# Side-chain preferences at a helical site on an oxidoreductase-like domain

A lone tyrosine stands out among the aliphatic, polar and charged side chains of a largely helical site on the target, an oxidoreductase-like domain-containing protein from Gammaproteobacteria. An 81-residue minibinder was varied against this site by a script, and each candidate was made from, and compared with, the best design so far, termed the incumbent. All structures and effects described here were computed and, however plausible, remain unconfirmed by experiment.

Target sequence: MKPVRKSTTAAMSELIEQTRLVIPFDAPVASLCNGPCTGCSKKLLDFLDMELEDWESRLQQGEEPKLGDIQKLAKRCKKIYRVLEGNGLISDHLRSQTASGS

Starting binder sequence: MSEEEVRRRFIEKARRYLGMSPEEASRRFERIIEAGRREGGRAFNIWDFIEALAEIFGDRMPAEELVELAILMAEVVRSSQ

Predicted structure:
Amino acid sequence: MKPVRKSTTAAMSELIEQTRLVIPFDAPVASLCNGPCTGCSKKLLDFLDMELEDWESRLQQGEEPKLGDIQKLAKRCKKIYRVLEGNGLISDHLRSQTASGS
Amino acid sequence: MSEEEVRRRFIEKARRYLGMSPEEASRRFERIIEAGRREGGRAFNIWDFIEALAEIFGDRMPAEELVELAILMAEVVRSSQ
């Protein structure tokens, strides 16, 4: 087994952890599918959550991600984040965290 | 970690993996950090730095080093805001 496995596995794990801190996976469904925003915020969150869980399972089973997999996930996270931010879902998430720490 | 130390690490990796001069590497570092600051501190995250570093280094830098550096650069931007 080559050492490359350690490097990419650790990198993907860190990416997933950081993503779960920033993306509001626990946002109420009503706020996700309400109003003139894209009706896909809930579907985007569900899809991303499933993708992260899938990677977590693969990593636990010893699968080695490639740098391309890390780049692809990061790009997708950024795009989803921007949609959520445009829909006001990020400000609510951050405000919730700030209120508990403030 | 200070911005200066993170800059030095970026310069060393750019030289080691790309053969880039310290002067060019320093300018690249400043451009990436500036872009992170301009795009909004709260909204700018590790993902942007991963994309930027992957575009510059590709497979030439080990993935763990790339992600670690991205985290350090993100912290530099966050702490400066």

The starting binder engaged the target mainly through its third and fourth helices. On helix 3, W47 lay among target residues T19, V22, I23, A74, C77, K78 and the tyrosine, Y81, while the binder's D48 and E51 formed salt bridges with K78. Helix 4 rested against the target's N-terminal stretch, from S7 to E14.

## E51→W and A54→T

The first candidate combined E51→W and A54→T in helix 3 and was predicted to bind worse. Tryptophan preserved the glutamate's packing against target K75 but could not reproduce its salt bridge with K78. Threonine met target Q71 as alanine had. The missing charge pair was the likelier cause, although the replacements were not separated.

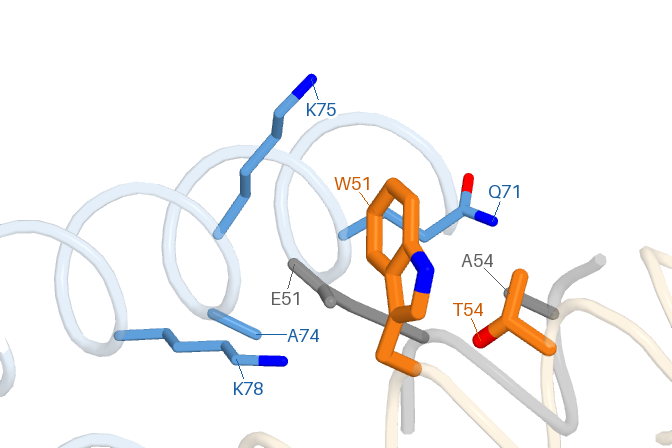
E51→W and A54→T near target Q71, A74, K75 and K78, with old side chains in gray, new ones in orange and target residues in blue. These views use one predicted model apiece and draw its polar contacts as dashes; only those that persist from model to model count as bonds in the text.

## I46→Q

With I46→Q, also in helix 3, predicted affinity decreased. Isoleucine had rested against target Q18, whereas glutamine only grazed L15 and Q18. A branched, nonpolar side chain probably covered this surface better than a flexible amide, and a new contact between binder L66 and target L67 did not make up the difference.

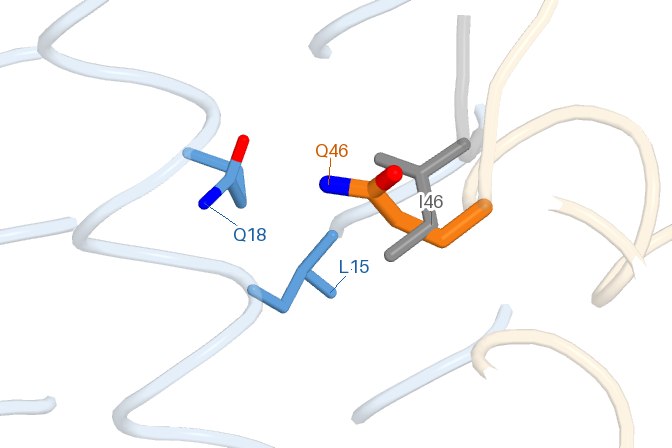
I46→Q beside target L15 and Q18.

## W47→F and E64→D

Pairing W47→F in helix 3 with E64→D in helix 4 produced a predicted gain. Phenylalanine occupied the same largely hydrophobic pocket as tryptophan, giving up the hydrogen bond to target T19 and the contact with I23 while reaching L15. At position 64, glutamate had simply lain against target S7 and A10; the shorter aspartate formed hydrogen bonds with S7, including one between the backbones.

Elsewhere, binder N45 met target Y81, binder D48 paired with target R82, and binder A63 gained a backbone hydrogen bond to S7. Closer seating of helix 4 may have helped, but neither replacement could be credited alone. Both were carried forward in the new incumbent.

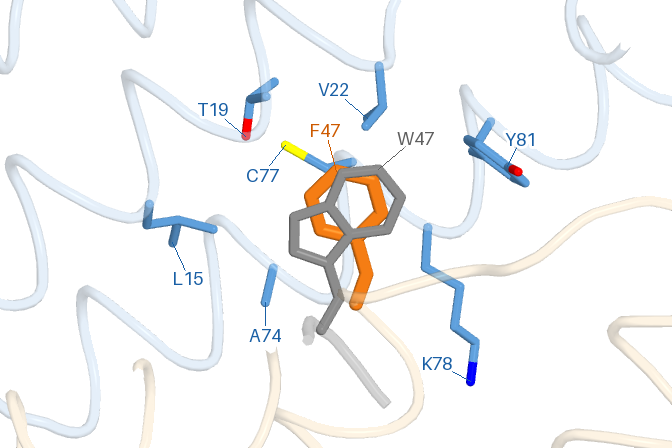
W47→F among target L15, T19, V22, A74, C77, K78 and Y81.

## E68→S

The replacement E68→S in helix 4 left predicted affinity essentially unchanged. Neither side chain made lasting contact with the target, which suggested that the charge here contributed little to the interface. The incumbent was retained.

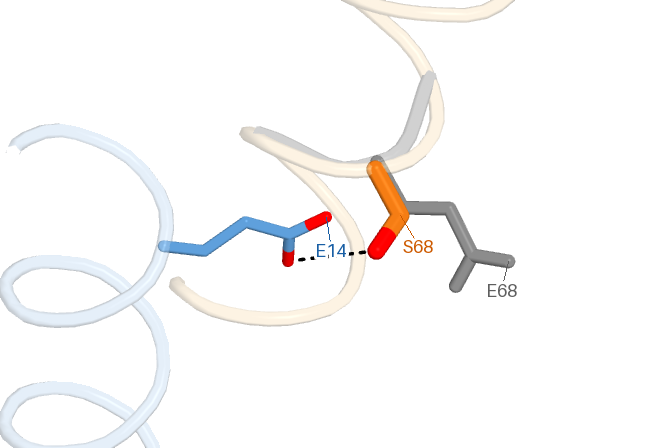
E68→S, shown with target E14.

## M1→P and D64→E

For M1→P together with D64→E, the predicted effect was negative. The binder's first residue had no stable target contact in either form. Restoring glutamate at position 64 exchanged the hydrogen bonds with target S7 for simple packing against S7 and A10. Binder A63 also lost its bond to S7, and binder V67 its contact with target E14. This pointed to a preference for the shorter acid, though an effect of the proline could not be excluded.

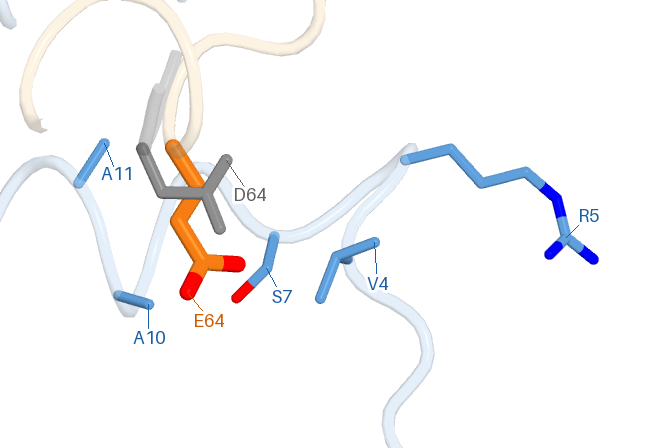
D64→E alongside target V4, R5, S7, A10 and A11.

## R42→Y and E51→D

A candidate carrying R42→Y and E51→D registered a predicted loss. In the loop before helix 3, tyrosine kept arginine's contact with target E85, reached L94 and made a backbone hydrogen bond to Y81. Aspartate at position 51 formed a salt bridge with target K75, abandoning the glutamate's packing and charge pairing with K78. As with E51→W, a poorer result accompanied the loss of that bridge, suggesting that the particular lysine mattered, although both candidates carried a second replacement.

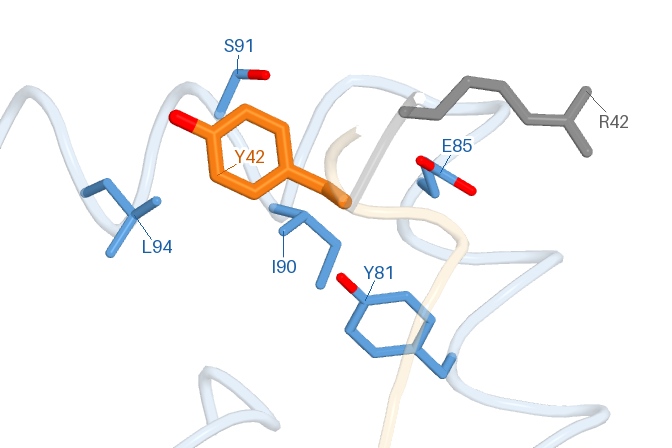
R42→Y with target Y81, E85, I90, S91 and L94, the old binder superimposed on the new pose.

## I71→R

Introducing I71→R in helix 4 made no appreciable difference to predicted binding. Isoleucine had lain against target E14 and Q18; arginine maintained the Q18 contact and formed a salt bridge with E14. Charged groups must shed some water to pair, so the bridge may have been worth about as much as the packing it displaced. The incumbent stood.

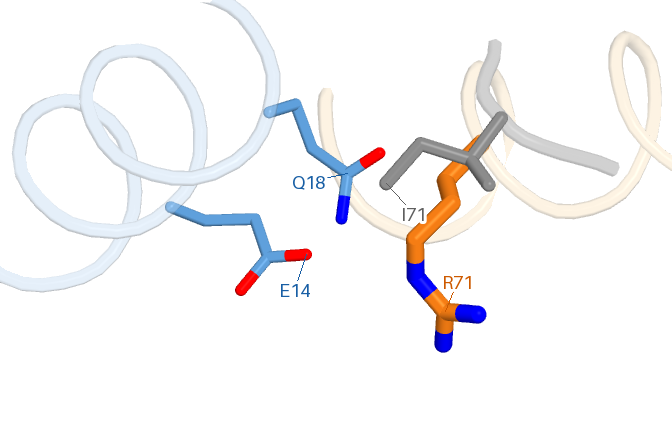
I71→R facing target E14 and Q18.

## D59→V and V67→A

With D59→V and V67→A, predicted affinity decreased sharply. The loop residue D59 had only brushed target L67, and valine there made no persistent contact. On helix 4, V67 had packed against target A11 and E14, whereas alanine scarcely reached S7, T8 and A11.

The binder shifted, losing the packing of its N45 and F47 against target Y81 and of its D48 against K78. New contacts from binder F44, D64 and L66 to target Y81, T8 and L67, respectively, did not compensate. The bulk of V67 plausibly held helix 4 in register, although its replacement was not tested alone.

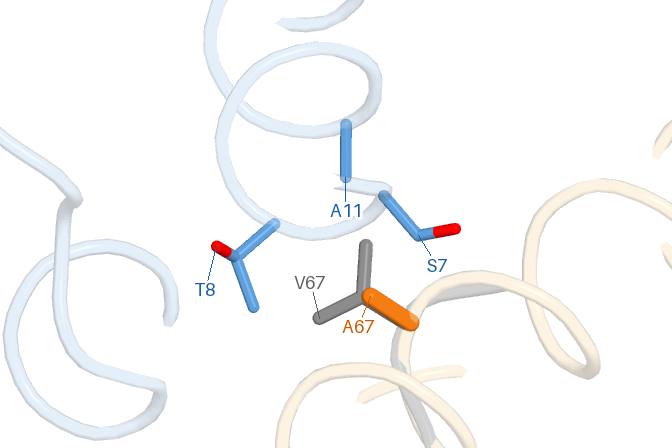
V67→A near target S7, T8 and A11, with the old binder overlaid on the new pose.

## F47→Q

The candidate carrying only F47→Q was predicted to bind far worse. Phenylalanine had been surrounded by target L15, T19, V22, A74, C77, K78 and Y81; with glutamine, the binder could no longer be placed reliably. Since both tryptophan and phenylalanine had supported a defined complex, this pocket appeared to need a large hydrophobic group, for which a polar amide was a poor substitute.

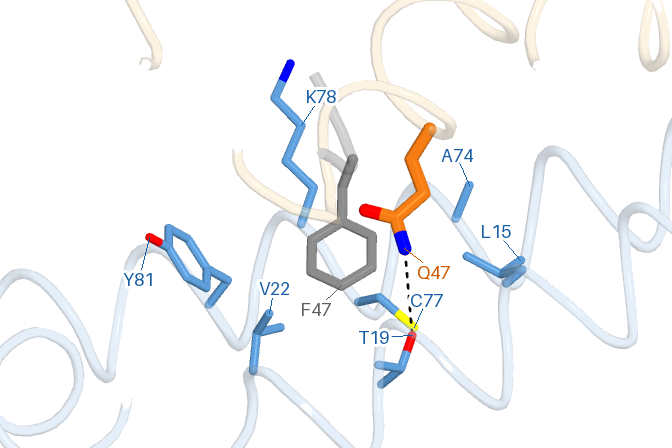
F47→Q with target L15, T19, V22, A74, C77, K78 and Y81.

## A54→I

With A54→I in helix 3, predicted affinity increased. Alanine had touched only target Q71, while isoleucine kept that contact and extended to L67. The larger side chain probably buried additional nonpolar surface against the leucine. Because it was the only change, the predicted gain could be assigned to I54, which joined F47 and D64 in the incumbent.

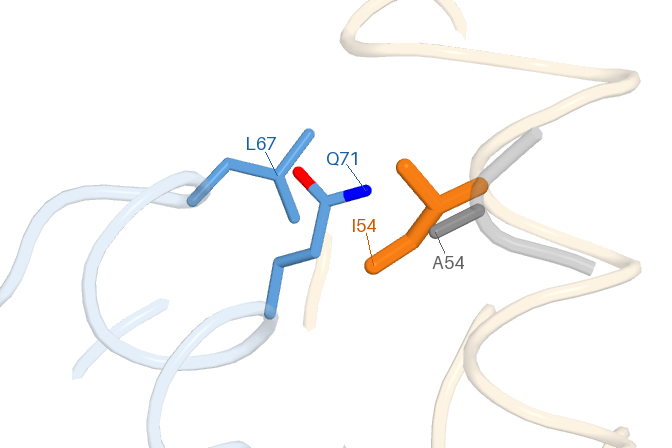
A54→I next to target L67 and Q71.

## A63→Q and D64→V

The adjacent replacements A63→Q and D64→V caused a large predicted loss. In the incumbent, A63 sat against target T8, and D64 lay against S7 with a hydrogen bond between their backbones. The candidate had no dependable binding geometry from which to read new contacts. Crowding by glutamine or the loss of aspartate's small polar group could each have disturbed this close approach.

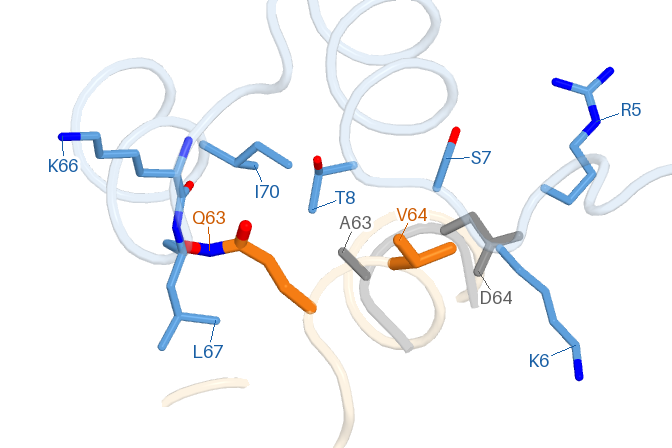
A63→Q and D64→V amid target R5, K6, S7, T8, K66, L67 and I70.

## D64→F

On its own, D64→F had a negative predicted effect. Phenylalanine retained the backbone hydrogen bond and packing with target S7 and spread onto A10, A11 and E14, so the contacts alone did not explain the result. Aspartate is often favorable near the beginning of a helix and may have suited this location better than an aromatic ring.

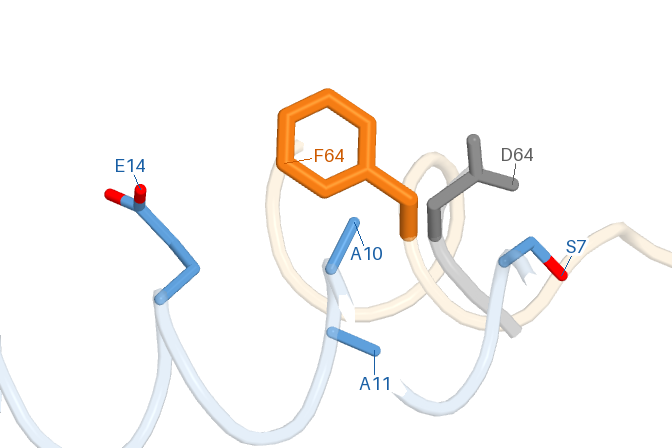
D64→F beside target S7, A10, A11 and E14.

## E39→Y and D59→M

Two loop replacements, E39→Y and D59→M, were together predicted to be neutral. Tyrosine gave up the glutamate's salt bridge with target R82 and found no regular partner, while methionine turned a glancing contact with target L67 into packing. The changes may have cancelled, or both may have mattered little. Neither was kept.

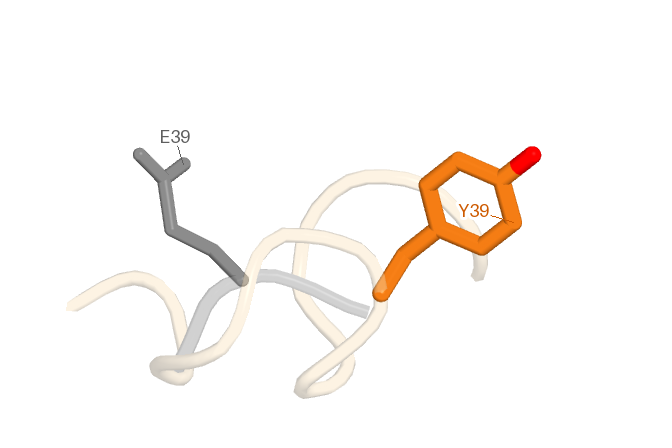
E39→Y, with the old binder superimposed on the new pose and no target residue near enough to be drawn.

## I50→W and D64→N

The candidate with I50→W and D64→N was predicted to bind much worse. On helix 3, I50 had lain against target A74, while D64 held to target S7; after the replacements, no trustworthy arrangement of the complex emerged. Tryptophan was perhaps too large for the space opposite A74, but asparagine also removed the charge at position 64, and the two effects could not be separated.

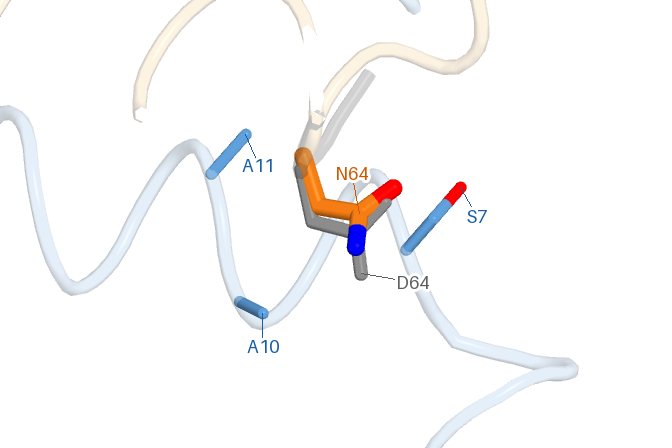
D64→N near target S7, A10 and A11.

## F44→Y and I54→T

With F44→Y and I54→T, predicted affinity held roughly level, and the incumbent remained. The loop residue at position 44 lost its faint contact with target Y81. Threonine stayed against target Q71 but no longer reached L67, while binder D64 gained packing against target A11. Given the earlier result for A54→I, either other changes compensated or the L67 contact was only part of isoleucine's advantage over alanine.

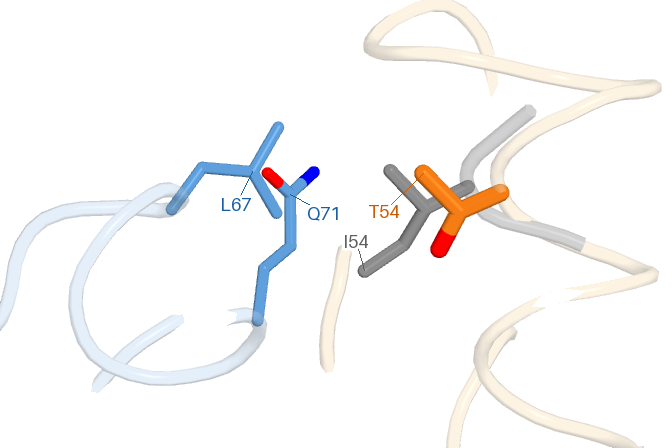
I54→T near target L67 and Q71.

## G41→P and F44→Y

The combination of G41→P and F44→Y gave neither a predicted gain nor a loss. Glycine had skimmed target E85, and proline skimmed Y81 instead. Tyrosine at position 44 again lacked a stable partner, while binder R42 acquired a backbone hydrogen bond to Y81. These loop positions seemed tolerant of change, and the candidate was not adopted.

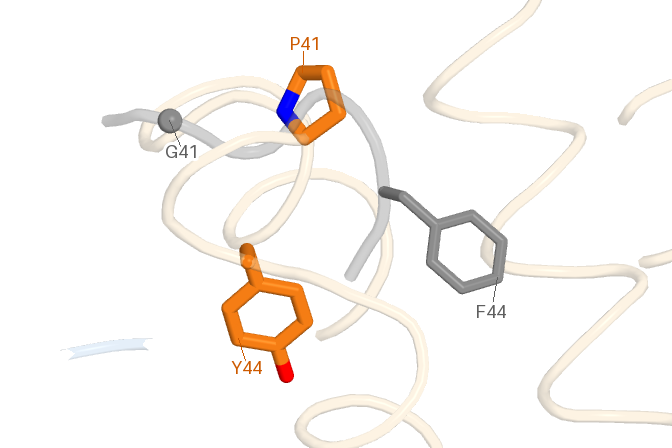
G41→P and F44→Y, with the old binder overlaid on the new pose and no target residue close enough to appear.

## I56→E and I71→R

Combining I56→E in helix 3 with I71→R in helix 4 had a positive predicted effect, and both entered the incumbent. Position 56 made no lasting target contact with either side chain. Arginine again exchanged packing against target E14 for a salt bridge while staying on Q18, and binder D64 gained contact with target A11.

Because I71→R alone had been neutral in an earlier incumbent, the predicted gain probably involved I56→E, by itself or together with the arginine. The contacts did not reveal how.

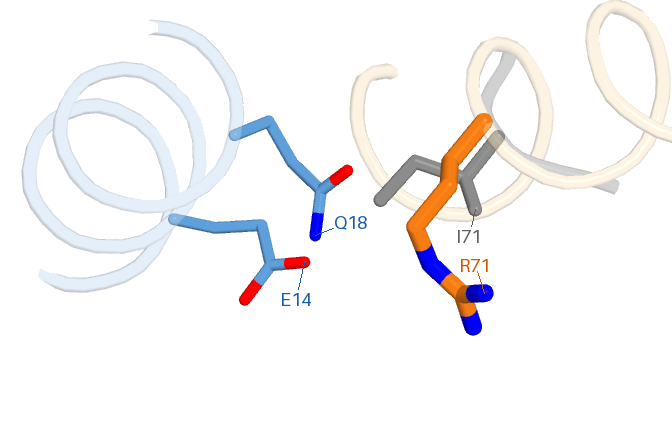
I71→R beside target E14 and Q18.

## The final design and the preferences of the site

The best design overall carried W47→F, A54→I, I56→E, E64→D and I71→R. It was predicted to bind far better than the starting binder, and its interface was modelled with confidence.

Final binder sequence: MSEEEVRRRFIEKARRYLGMSPEEASRRFERIIEAGRREGGRAFNIFDFIEALIEEFGDRMPADELVELARLMAEVVRSSQ

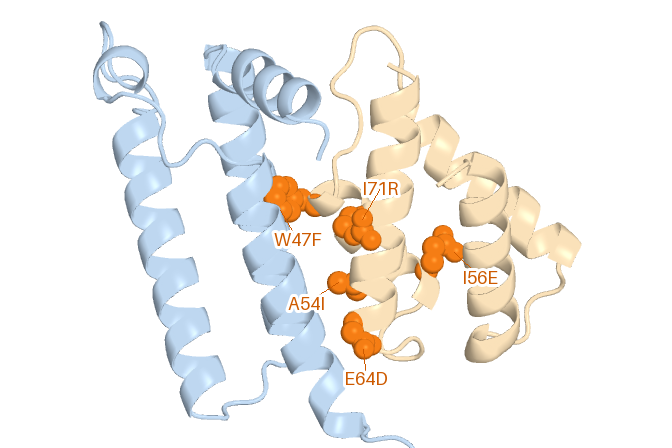
The whole final complex, with the target in pale blue, the binder in pale orange and side chains that differ from the start as orange spheres.

The predictions favored an aromatic anchor at binder position 47, phenylalanine in the best design, within the pocket lined by target L15, T19, V22, I23, A74, C77 and K78. Around it, helix 3 fared best with isoleucine at 46 against target Q18, at 50 against A74, and at 54 against L67 and Q71, together with a glutamate at 51 long enough to pair with K78. On helix 4, they favored alanine at 63 against target T8, aspartate at 64 against S7, and valine at 67 against A11 and E14. Arginine at 71 paired with target E14 but brought a predicted gain only in the candidate that also had glutamate at 56.

Binder positions 39, 41, 44 and 68 tolerated the changes tried. The predictions argued against a polar amide at 46 or 47 and an aromatic ring at 64. Less certainly, since the evidence came from paired replacements, they also disfavored enlarging 50 or 63, shrinking 67, substituting other residues for the aspartate at 64, and breaking the salt bridge between binder E51 and target K78.